The surface this nanobody is modelled to cover lies on a bacterial Hpt domain-containing protein. It is mostly helical, with a loop near the N terminus alongside, and it mixes acidic, polar and hydrophobic side chains.

Target sequence: MSDLSQKSLNLVDMSVLQSLKAYARSPAFMPQLVGIFEEHGRSSLIELRMALSDQDIESVRRVAHRFKGSCLNMGAQALASELKQLETVAPDTKWPADKVETTYHELSQLFDTTCSYLKSLN

Starting nanobody: EVQLQASGGGLVQPGGSLRLSCAASGIIVKYVAMSWYRQAPGKQREVVATIAGKNYYFYQDSVEGRFTISRDMAKNTVYLQMNSLKPEDTAVYFCNALVNSGDSEHYWGQGTQVTVSS

The predicted pose of the binder on its target:
């Protein structure tokens, strides 16, 4: 088993994307799927920012888990890796305001980068 | 003001190497997604390589194993090391920064020509 966590991790899992493209019945399939992912992901980031600001660790874990699932389904493995870290934070974790904004910004950057790449495949 | 200055292009024989540089100002390369794109005549601009975050990366299939994207934080500069160059790599190469400041925005450097021919 290779351990990608010890080196740079690829932004996307191309085998997942190839599998999704194999089910495509029209040129519109992948753009529509990316659009759904983008809308869901944007909403999830907003929800996550609010949960972090409220210090609501159970909501942070729940949103991170759900968003991670969407990422894995789209091959967005770098973003999924970051969300896994949030999902598994220690029970006494706190996020001061500057940490909330840093966390949100880093996730948003990866999300935007991933979406930009997914859109370029079409 | 975001400014990206790409350099390092040139004429090289197949199998040769080049290193492209992208000096950035107005952003910190550690905190944004930095990419190299290329555009061959008559073709759409396509992403070649990306580096972001905790050294998360992307490489287009056709360049993986041959090209390496990297960052020098002290110089605020991104590099593309291009080895085993092929005629198919001939294109204008562009440095790109994707900045999230409310809405995501792409910033582009001027292109640098890479020509691979005998």
């Amino acid at each position: 088993m290779s351990d990608l966590s010890q080196k740079s991790l690829n932004l996307v899992d191309m085998s997942v994307l190839q599998s999704l493209k194999a089910y495509a019945r029209s040129p519109a399939f992948m753009p529509q799927l990316v659009g759904i992912f983008e809308e869901h992901g944007r909403s999830s980031l907003i929800e996550l920012r609010m949960a972090l600001s409220d210090q609501d660790i159970e909501s942070v874990r729940r949103v991170a888990h759900r968003f991670k699932g969407s990422c894995l389904n789209m091959g967005a493995q770098a973003l999924a890796s970051e969300l896994k870290q949030l999902e598994t934070v220690a029970p006494d974790t706190k996020w001061p305001a500057d940490k909330v904004e840093t966390t949100y910004h880093e996730l948003s950057q990866l999300f935007d980068t991933t979406c930009s790449y997914l859109k370029s495949l079409n | 003001e975001v400014q990206l200055q790409a350099s390092g292009g040139g004429l090289v024989q197949p199998g040769g190497s080049l290193r492209l540089s992208c000096a950035a100002s107005g952003i910190i390369v550690k905190y944004v997604a930095m990419s190299w794109y290329r555009q061959a005549p008559g073709k759409q601009r396509e992403v070649v390589a990306t580096i972001a975050g905790k050294n998360y990366y992307f490489y287009q299939d056709s360049v993986e194993g041959r090209f390496t994207i990297s960052r020098d934080m002290a110089k605020n500069t991104v590099y593309l090391q291009m080895n085993s160059l092929k005629p198919e790599d001939t294109a204008v190469y562009f440095c790109n920064a994707l900045v999230n400041s409310g809405d995501s925005e792409h910033y582009w450097g001027q292109g640098t020509q890479v020509t691979v021919s005998s």

Residues are numbered sequentially along each chain, without an antibody numbering scheme. All structures and binding effects here are computed rather than measured, so they may be mistaken. Each candidate is compared with the parent sequence, meaning the best design so far. The starting nanobody has no reliably modelled position on the target.

What happens if the binder takes N55->R, Y57->W and F58->H in CDR2, with H106->F in CDR3?

Prediction: This candidate is expected to be a weaker binder. It adds a positive charge and exchanges three aromatic side chains, but neither it nor the parent sequence is placed well enough for contacts to explain the result.

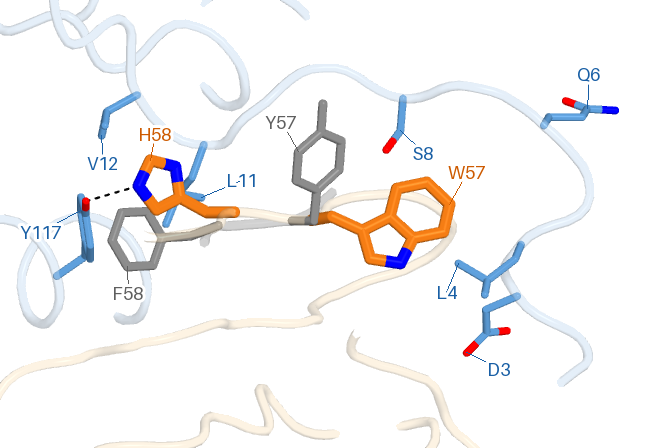
Binder mutations Y57->W and F58->H appear with target S8, L11, V12 and Y117, with old side chains gray, new ones orange and target residues blue. Each close-up shows one of several predicted models, with close polar atoms joined by dashes; the discussion ignores those that don't recur across predictions.

How does Y31->R in CDR1 fare together with Y57->G?

Prediction: The pair is predicted to be deleterious. Both tyrosine rings go, and glycine may loosen the CDR2 backbone, though without a dependable complex that is conjecture.

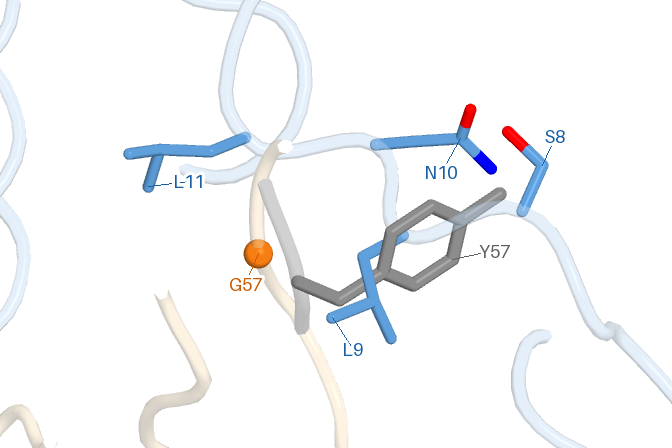
Binder mutation Y57->G is shown with target S8, L9, N10 and L11.

What if Y31->R is paired with N100->R in CDR3?

Prediction: Predicted affinity falls. Two long, positive side chains might seem suited to a target with acidic residues, but no trustworthy arrangement emerges to show whether they find partners.

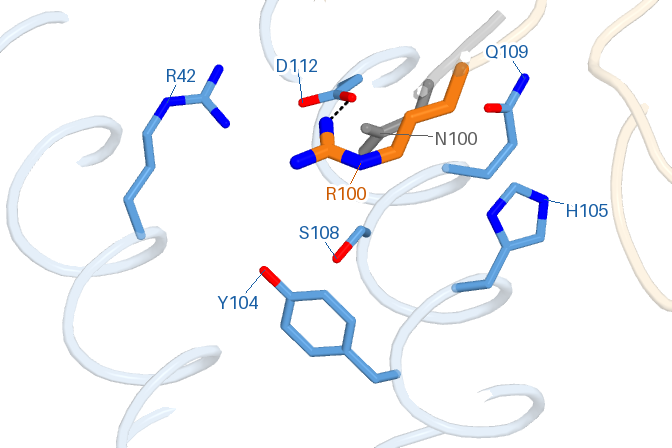
Binder mutation N100->R is shown with target H105, S108, Q109 and D112.

What do N55->D and Y57->F do to CDR2?

Prediction: The candidate comes out behind in the prediction. An amide becomes an acid and a ring loses its hydroxyl. The binder's placement stays uncertain, and neither mutation can be singled out.

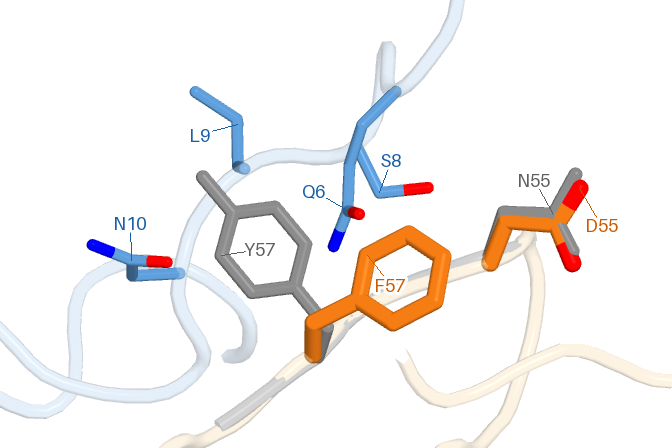
Binder mutations Y57->F and N55->D appear with target Q6, S8, L9 and N10.

How about T50->S in CDR2 with L98->W in CDR3?

Prediction: Weaker binding is expected. Position 50 gives up a methyl group while position 98 gains a bulky indole, and there are no dependable contacts to say which matters.

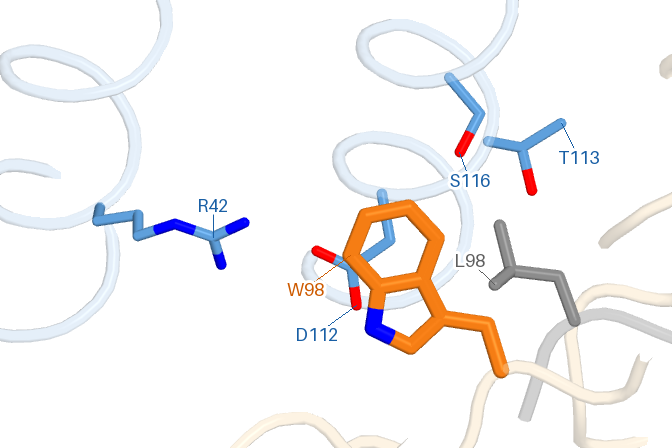
Binder mutation L98->W is drawn with target R42, D112, T113 and S116.

What follows from combining Y31->R, Y56->L, Y57->Q and H106->L?

Prediction: The combination is predicted to be deleterious. All three CDRs lose aromatic rings, which often supply packing surface, but the model is too unsure of the complex to confirm that explanation.

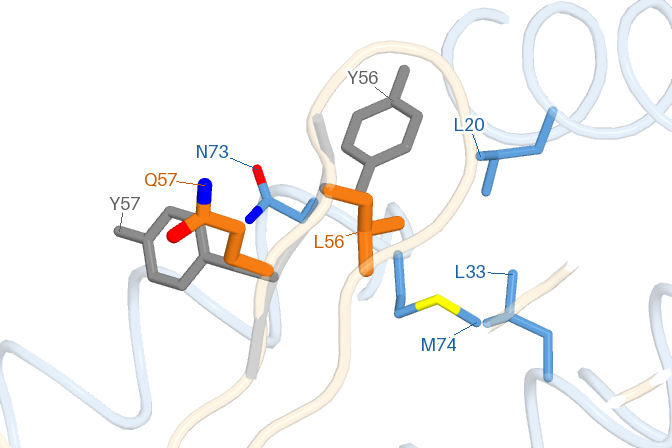
Binder mutations Y56->L and Y57->Q appear with target L20, L33, N73 and M74, with the old binder laid onto the new pose.

Where do Y31->F, N55->K, Y57->N and S104->G leave the binder?

Prediction: They leave it behind the parent sequence in the prediction. CDR1 loses a hydroxyl, CDR2 gains a charge and loses a ring, and CDR3 gains a flexible glycine. The cause is unresolved, as is the binder's position.

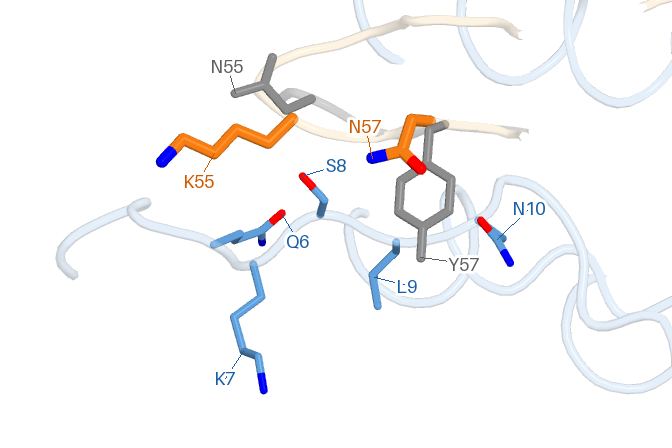
Binder mutations Y57->N and N55->K are drawn with target K7, S8, L9 and N10.

What is the effect of Y31->I with F58->M?

Prediction: Predicted affinity drops. Both positions exchange flat rings for nonaromatic, hydrophobic side chains, again without a credible interface to interpret.

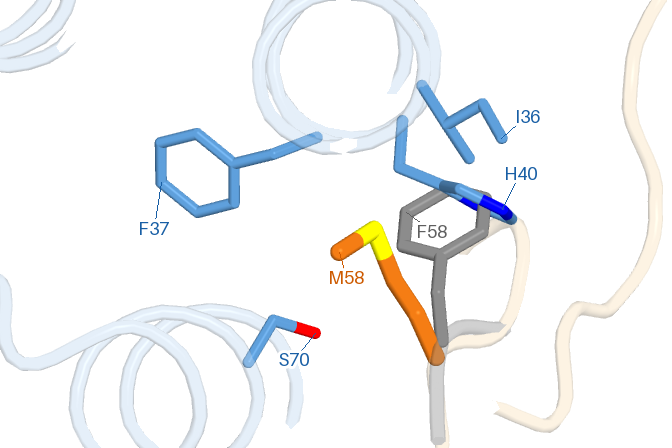
Binder mutation F58->M appears with target I36, F37, H40 and S70, with the old binder laid onto the new pose.

How does the binder respond to V32->P, G53->D, Y56->I and F58->H?

Prediction: It is expected to bind more weakly. Proline constrains the backbone, as does replacing glycine, but no reliable contacts tie the result to either. The starting nanobody remains the parent sequence.

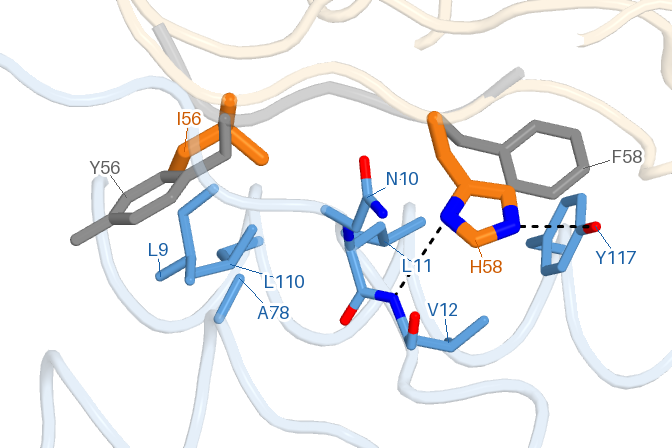
Binder mutations Y56->I and F58->H are shown with target L9, V12, A78, L110 and Y117.

What comes of G53->R in CDR2 with N100->S in CDR3?

Prediction: The modelled interface improves, and both mutations are carried forward. The binder now has a position clear enough to read. Its R53 lies against target E106 and forms a salt bridge with it. Its S100 nestles against target S108 and Q109 and hydrogen-bonds to D112.

A long cation plausibly suits the first acid, and a small hydroxyl close to the helix suits the second. The earlier candidates containing D53 or R100 are consistent with this reading, although they carry other mutations too. Neither new residue can take the credit alone.

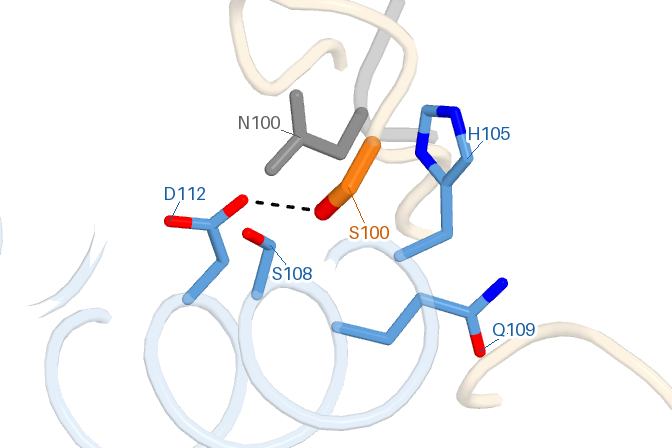
Binder mutation N100->S is shown with target H105, S108, Q109 and D112.

On this parent sequence, what do A52->V, N55->K, Y57->F and D103->T do?

Prediction: Predicted affinity rises, and all four join the parent sequence. Binder A52 has no consistent contact, whereas the larger V52 reaches target Q109, L110 and T113, perhaps filling space against the helix. Binder position 55 exchanges a backbone hydrogen bond to target S8 for one between its own backbone and that of L9. Binder F57 keeps the tyrosine's backbone pairing with target L9 and L11 and its packing against S8, but no longer packs against L9 or N10. Position 103 makes no lasting contact in either form.

Elsewhere, binder R53 gains a salt bridge to target E82 and a hydrogen bond to Q109. Binder K54 loses its packing and salt bridge with that same E82, and binder S100 stops resting on target Q109. The gain belongs to the set, since K55 and F57 each also occur in an earlier candidate that falls behind.

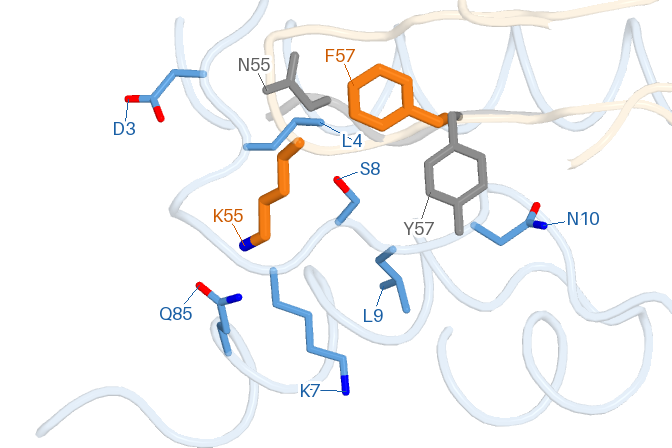
Binder mutations Y57->F and N55->K appear with target S8, L9, N10 and Q85.

What happens with V32->N in CDR1 and L98->E in CDR3?

Prediction: This candidate is expected to be a stronger binder, and it becomes the parent sequence. Binder V32 only grazes target Q109, while N32 hydrogen-bonds to it. Binder E98 preserves the leucine's packing against target D112 and T113. It adds hydrogen bonds to T113, including its backbone, and to S116, plus a backbone hydrogen bond to Q109.

An acid beside target D112 might seem unpromising, but its carboxylate appears to be satisfied by the neighboring hydroxyls. Other contacts shift too. Binder Y31 trades a backbone hydrogen bond to target Q109 for packing against H105 and E106, binder S100 gains such a bond to Q109, and binder V52 loses touch with target Q109 and T113. Better polar matching is a reasonable explanation for the pair's result.

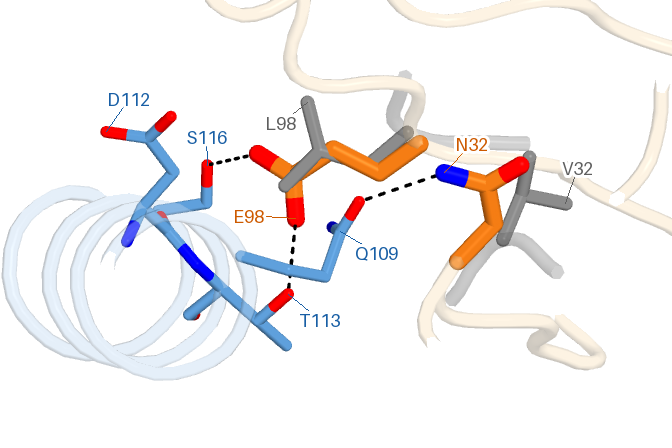
Binder mutations L98->E and V32->N are drawn with target Q109, D112, T113 and S116.

How do Y31->R, E98->R, S100->T and H106->D fare together?

Prediction: The modelled interface deteriorates sharply. Binder R98 still touches target D112 and bonds to S116, but loses the glutamate's contacts with T113 and Q109. Binder T100 gives up target D112 and lies against S108 and Q109, with its backbone hydrogen bond moving to H105. Binder R31 replaces the ring's packing with backbone hydrogen bonds to target H105 and Q109.

Binder position 106 also loses its bond to target S116, and binder N32 its bond to Q109. A new hydrogen bond from binder S104 to target D112 apparently cannot make up for the disrupted network.

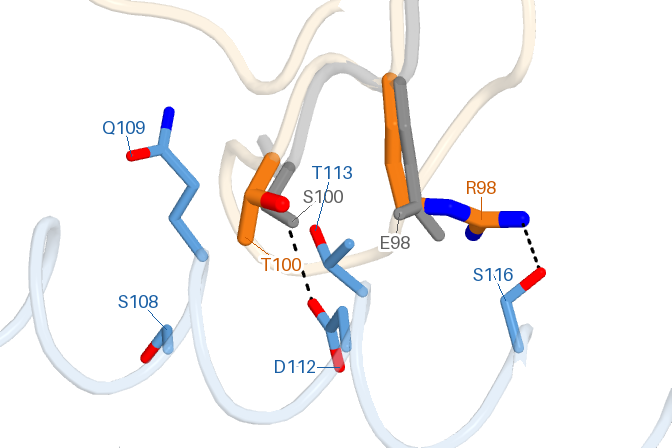
Binder mutations E98->R and S100->T appear with target S108, Q109, D112, T113 and S116.

What about E98->Y with S100->T?

Prediction: Predicted affinity falls steeply, and the binder can no longer be placed reliably. In the parent sequence, these positions hydrogen-bond to target Q109, D112, T113 and S116. A large ring and an added methyl group may fit that stretch poorly, but their effects cannot be separated.

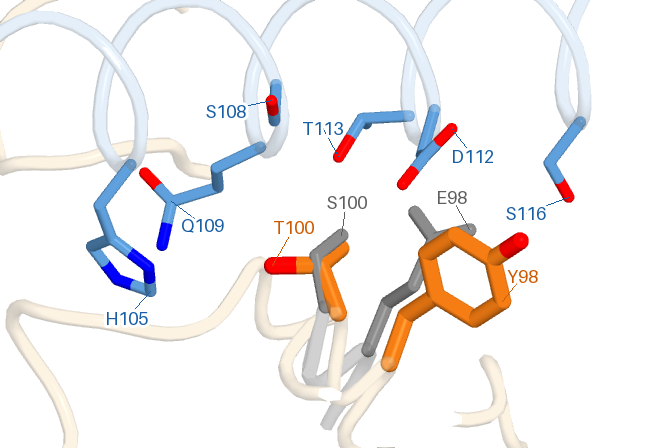
Binder mutations E98->Y and S100->T are shown with target Q109, D112, T113 and S116.

What do V29->S and K30->R do in CDR1?

Prediction: They are predicted to be strongly deleterious, leaving the complex uncertain. Binder V29 has no persistent target contact and K30 only brushes target E106, so contacts do not explain the loss. Valine might help support the loop's shape.

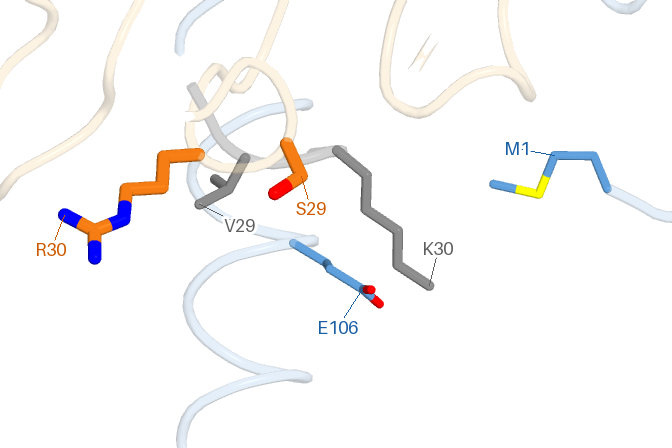
Binder mutations K30->R and V29->S appear with target M1 and E106, with the candidate laid onto the parent sequence's pose.

And if V29->S comes with K54->R?

Prediction: A much weaker binder is expected, with no dependable placement. Neither original residue steadily touches the target in the parent sequence. The recurrence of V29->S suggests a structural role for valine, although that mutation is never tested alone.

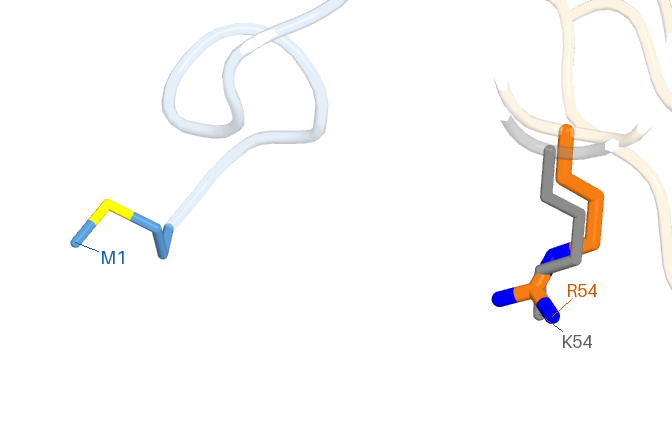
Binder mutation K54->R is drawn with target M1.

What results from R53->I, F58->V, S100->D and S104->K?

Prediction: The candidate comes out far behind in the prediction. Binder I53 touches target E106 and L110 but cannot retain the salt bridge to E82. Binder V58 keeps target Y117 and exchanges V12 for L11. Binder D100 puts a negative charge near target D112, probably creating repulsion where serine offers a hydrogen bond.

Binder K104 does add a salt bridge to target D112, and binder V52 and F57 gain packing. Against that, binder N32 and E98 lose their bonds to target Q109, and binder A33 loses contact with target T113. The losses appear to dominate.

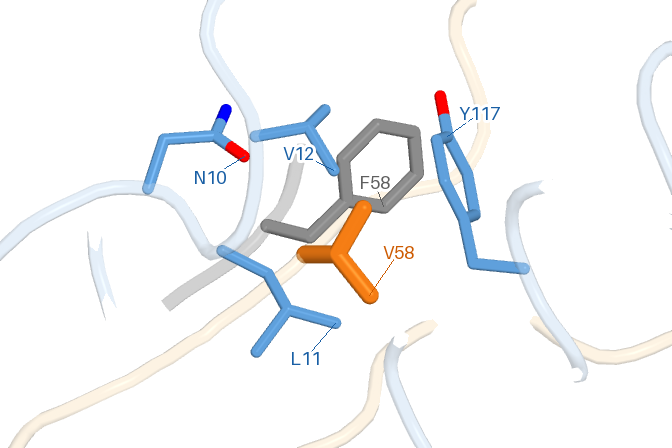
Binder mutation F58->V is shown with target N10, L11, V12 and Y117.

How does F57->S fare with S104->E?

Prediction: Predicted affinity drops a long way, and the binder's position becomes unclear. Binder F57 pairs with the target loop through its backbone, which serine could also do, but the ring rests on target S8 and may steady that pairing. Binder S104 lies against target D112, where glutamate could be repelled.

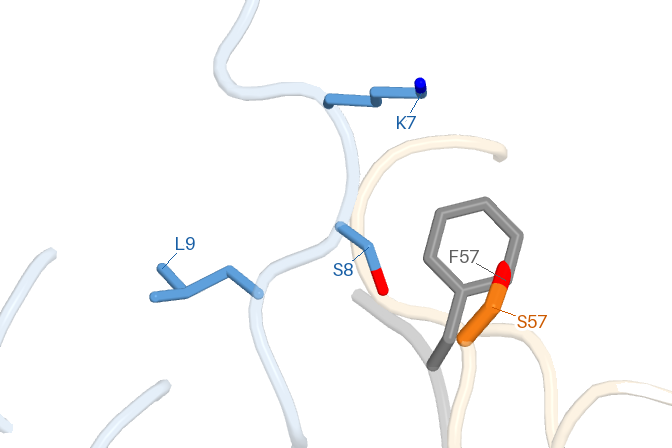
Binder mutation F57->S appears with target K7, S8 and L9, with the candidate laid onto the parent sequence's pose.

What is the effect of R53->H with E98->K?

Prediction: The pair is predicted to be highly deleterious, and no convincing complex remains. Histidine is shorter than arginine and mostly uncharged, so it probably cannot sustain the salt bridge to target E82. The lysine side chain cannot accept hydrogen bonds from target T113 and S116 as glutamate can. Either or both could be responsible.

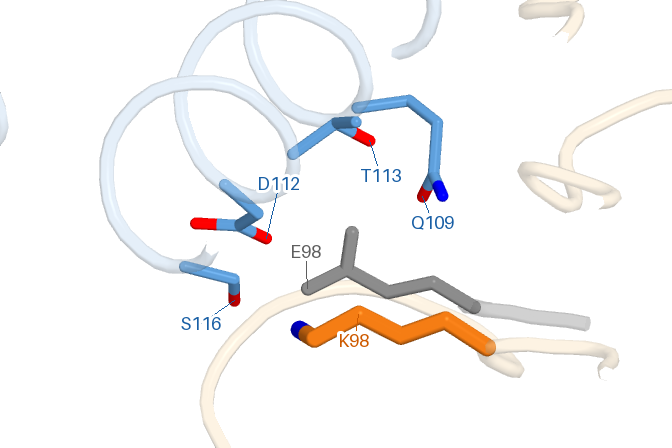
Binder mutation E98->K is drawn with target Q109, D112, T113 and S116.

The best design overall carries V32->N, A52->V, G53->R, N55->K, Y57->F, L98->E, N100->S and D103->T. It comes out far ahead of the start in the prediction, with moderate confidence in its modelled interface.

Its sequence is: EVQLQASGGGLVQPGGSLRLSCAASGIIVKYNAMSWYRQAPGKQREVVATIVRKKYFFYQDSVEGRFTISRDMAKNTVYLQMNSLKPEDTAVYFCNAEVSSGTSEHYWGQGTQVTVSS

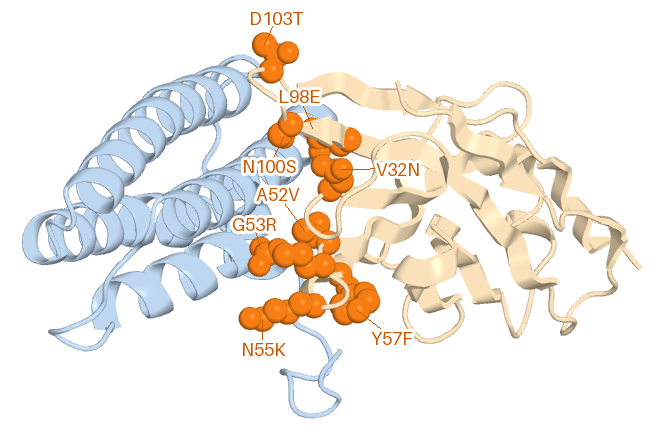
The whole final complex shows the target in pale blue and the binder in pale orange, with side chains that differ from the start as orange spheres.

Along the target helix bearing Q109, D112, T113 and S116, the predictions favor well-matched hydrogen-bonding partners: asparagine at binder position 32, glutamate at 98 and a small serine at 100, supported by binder H106. Near target E82 they favor long, positive side chains, with binder R53 and K55 both forming salt bridges there in the best design.

Hydrophobic and aromatic residues complete the modelled interface. Binder Y31 covers target H105 and E106, and binder V52 meets target L110. Binder Y56 lies among target L9, A78, E82 and L110, binder F57 pairs its backbone with target L9 and L11, and binder F58 and framework V47 rest on target Y117.

The predictions disfavor candidates that put acids at binder positions 100 or 104 beside target D112, place a cation or a large ring at 98, replace R53, remove the rings at 57 or 58, or exchange V29 for serine. Each of these cautions is inferred from mutations made in combination.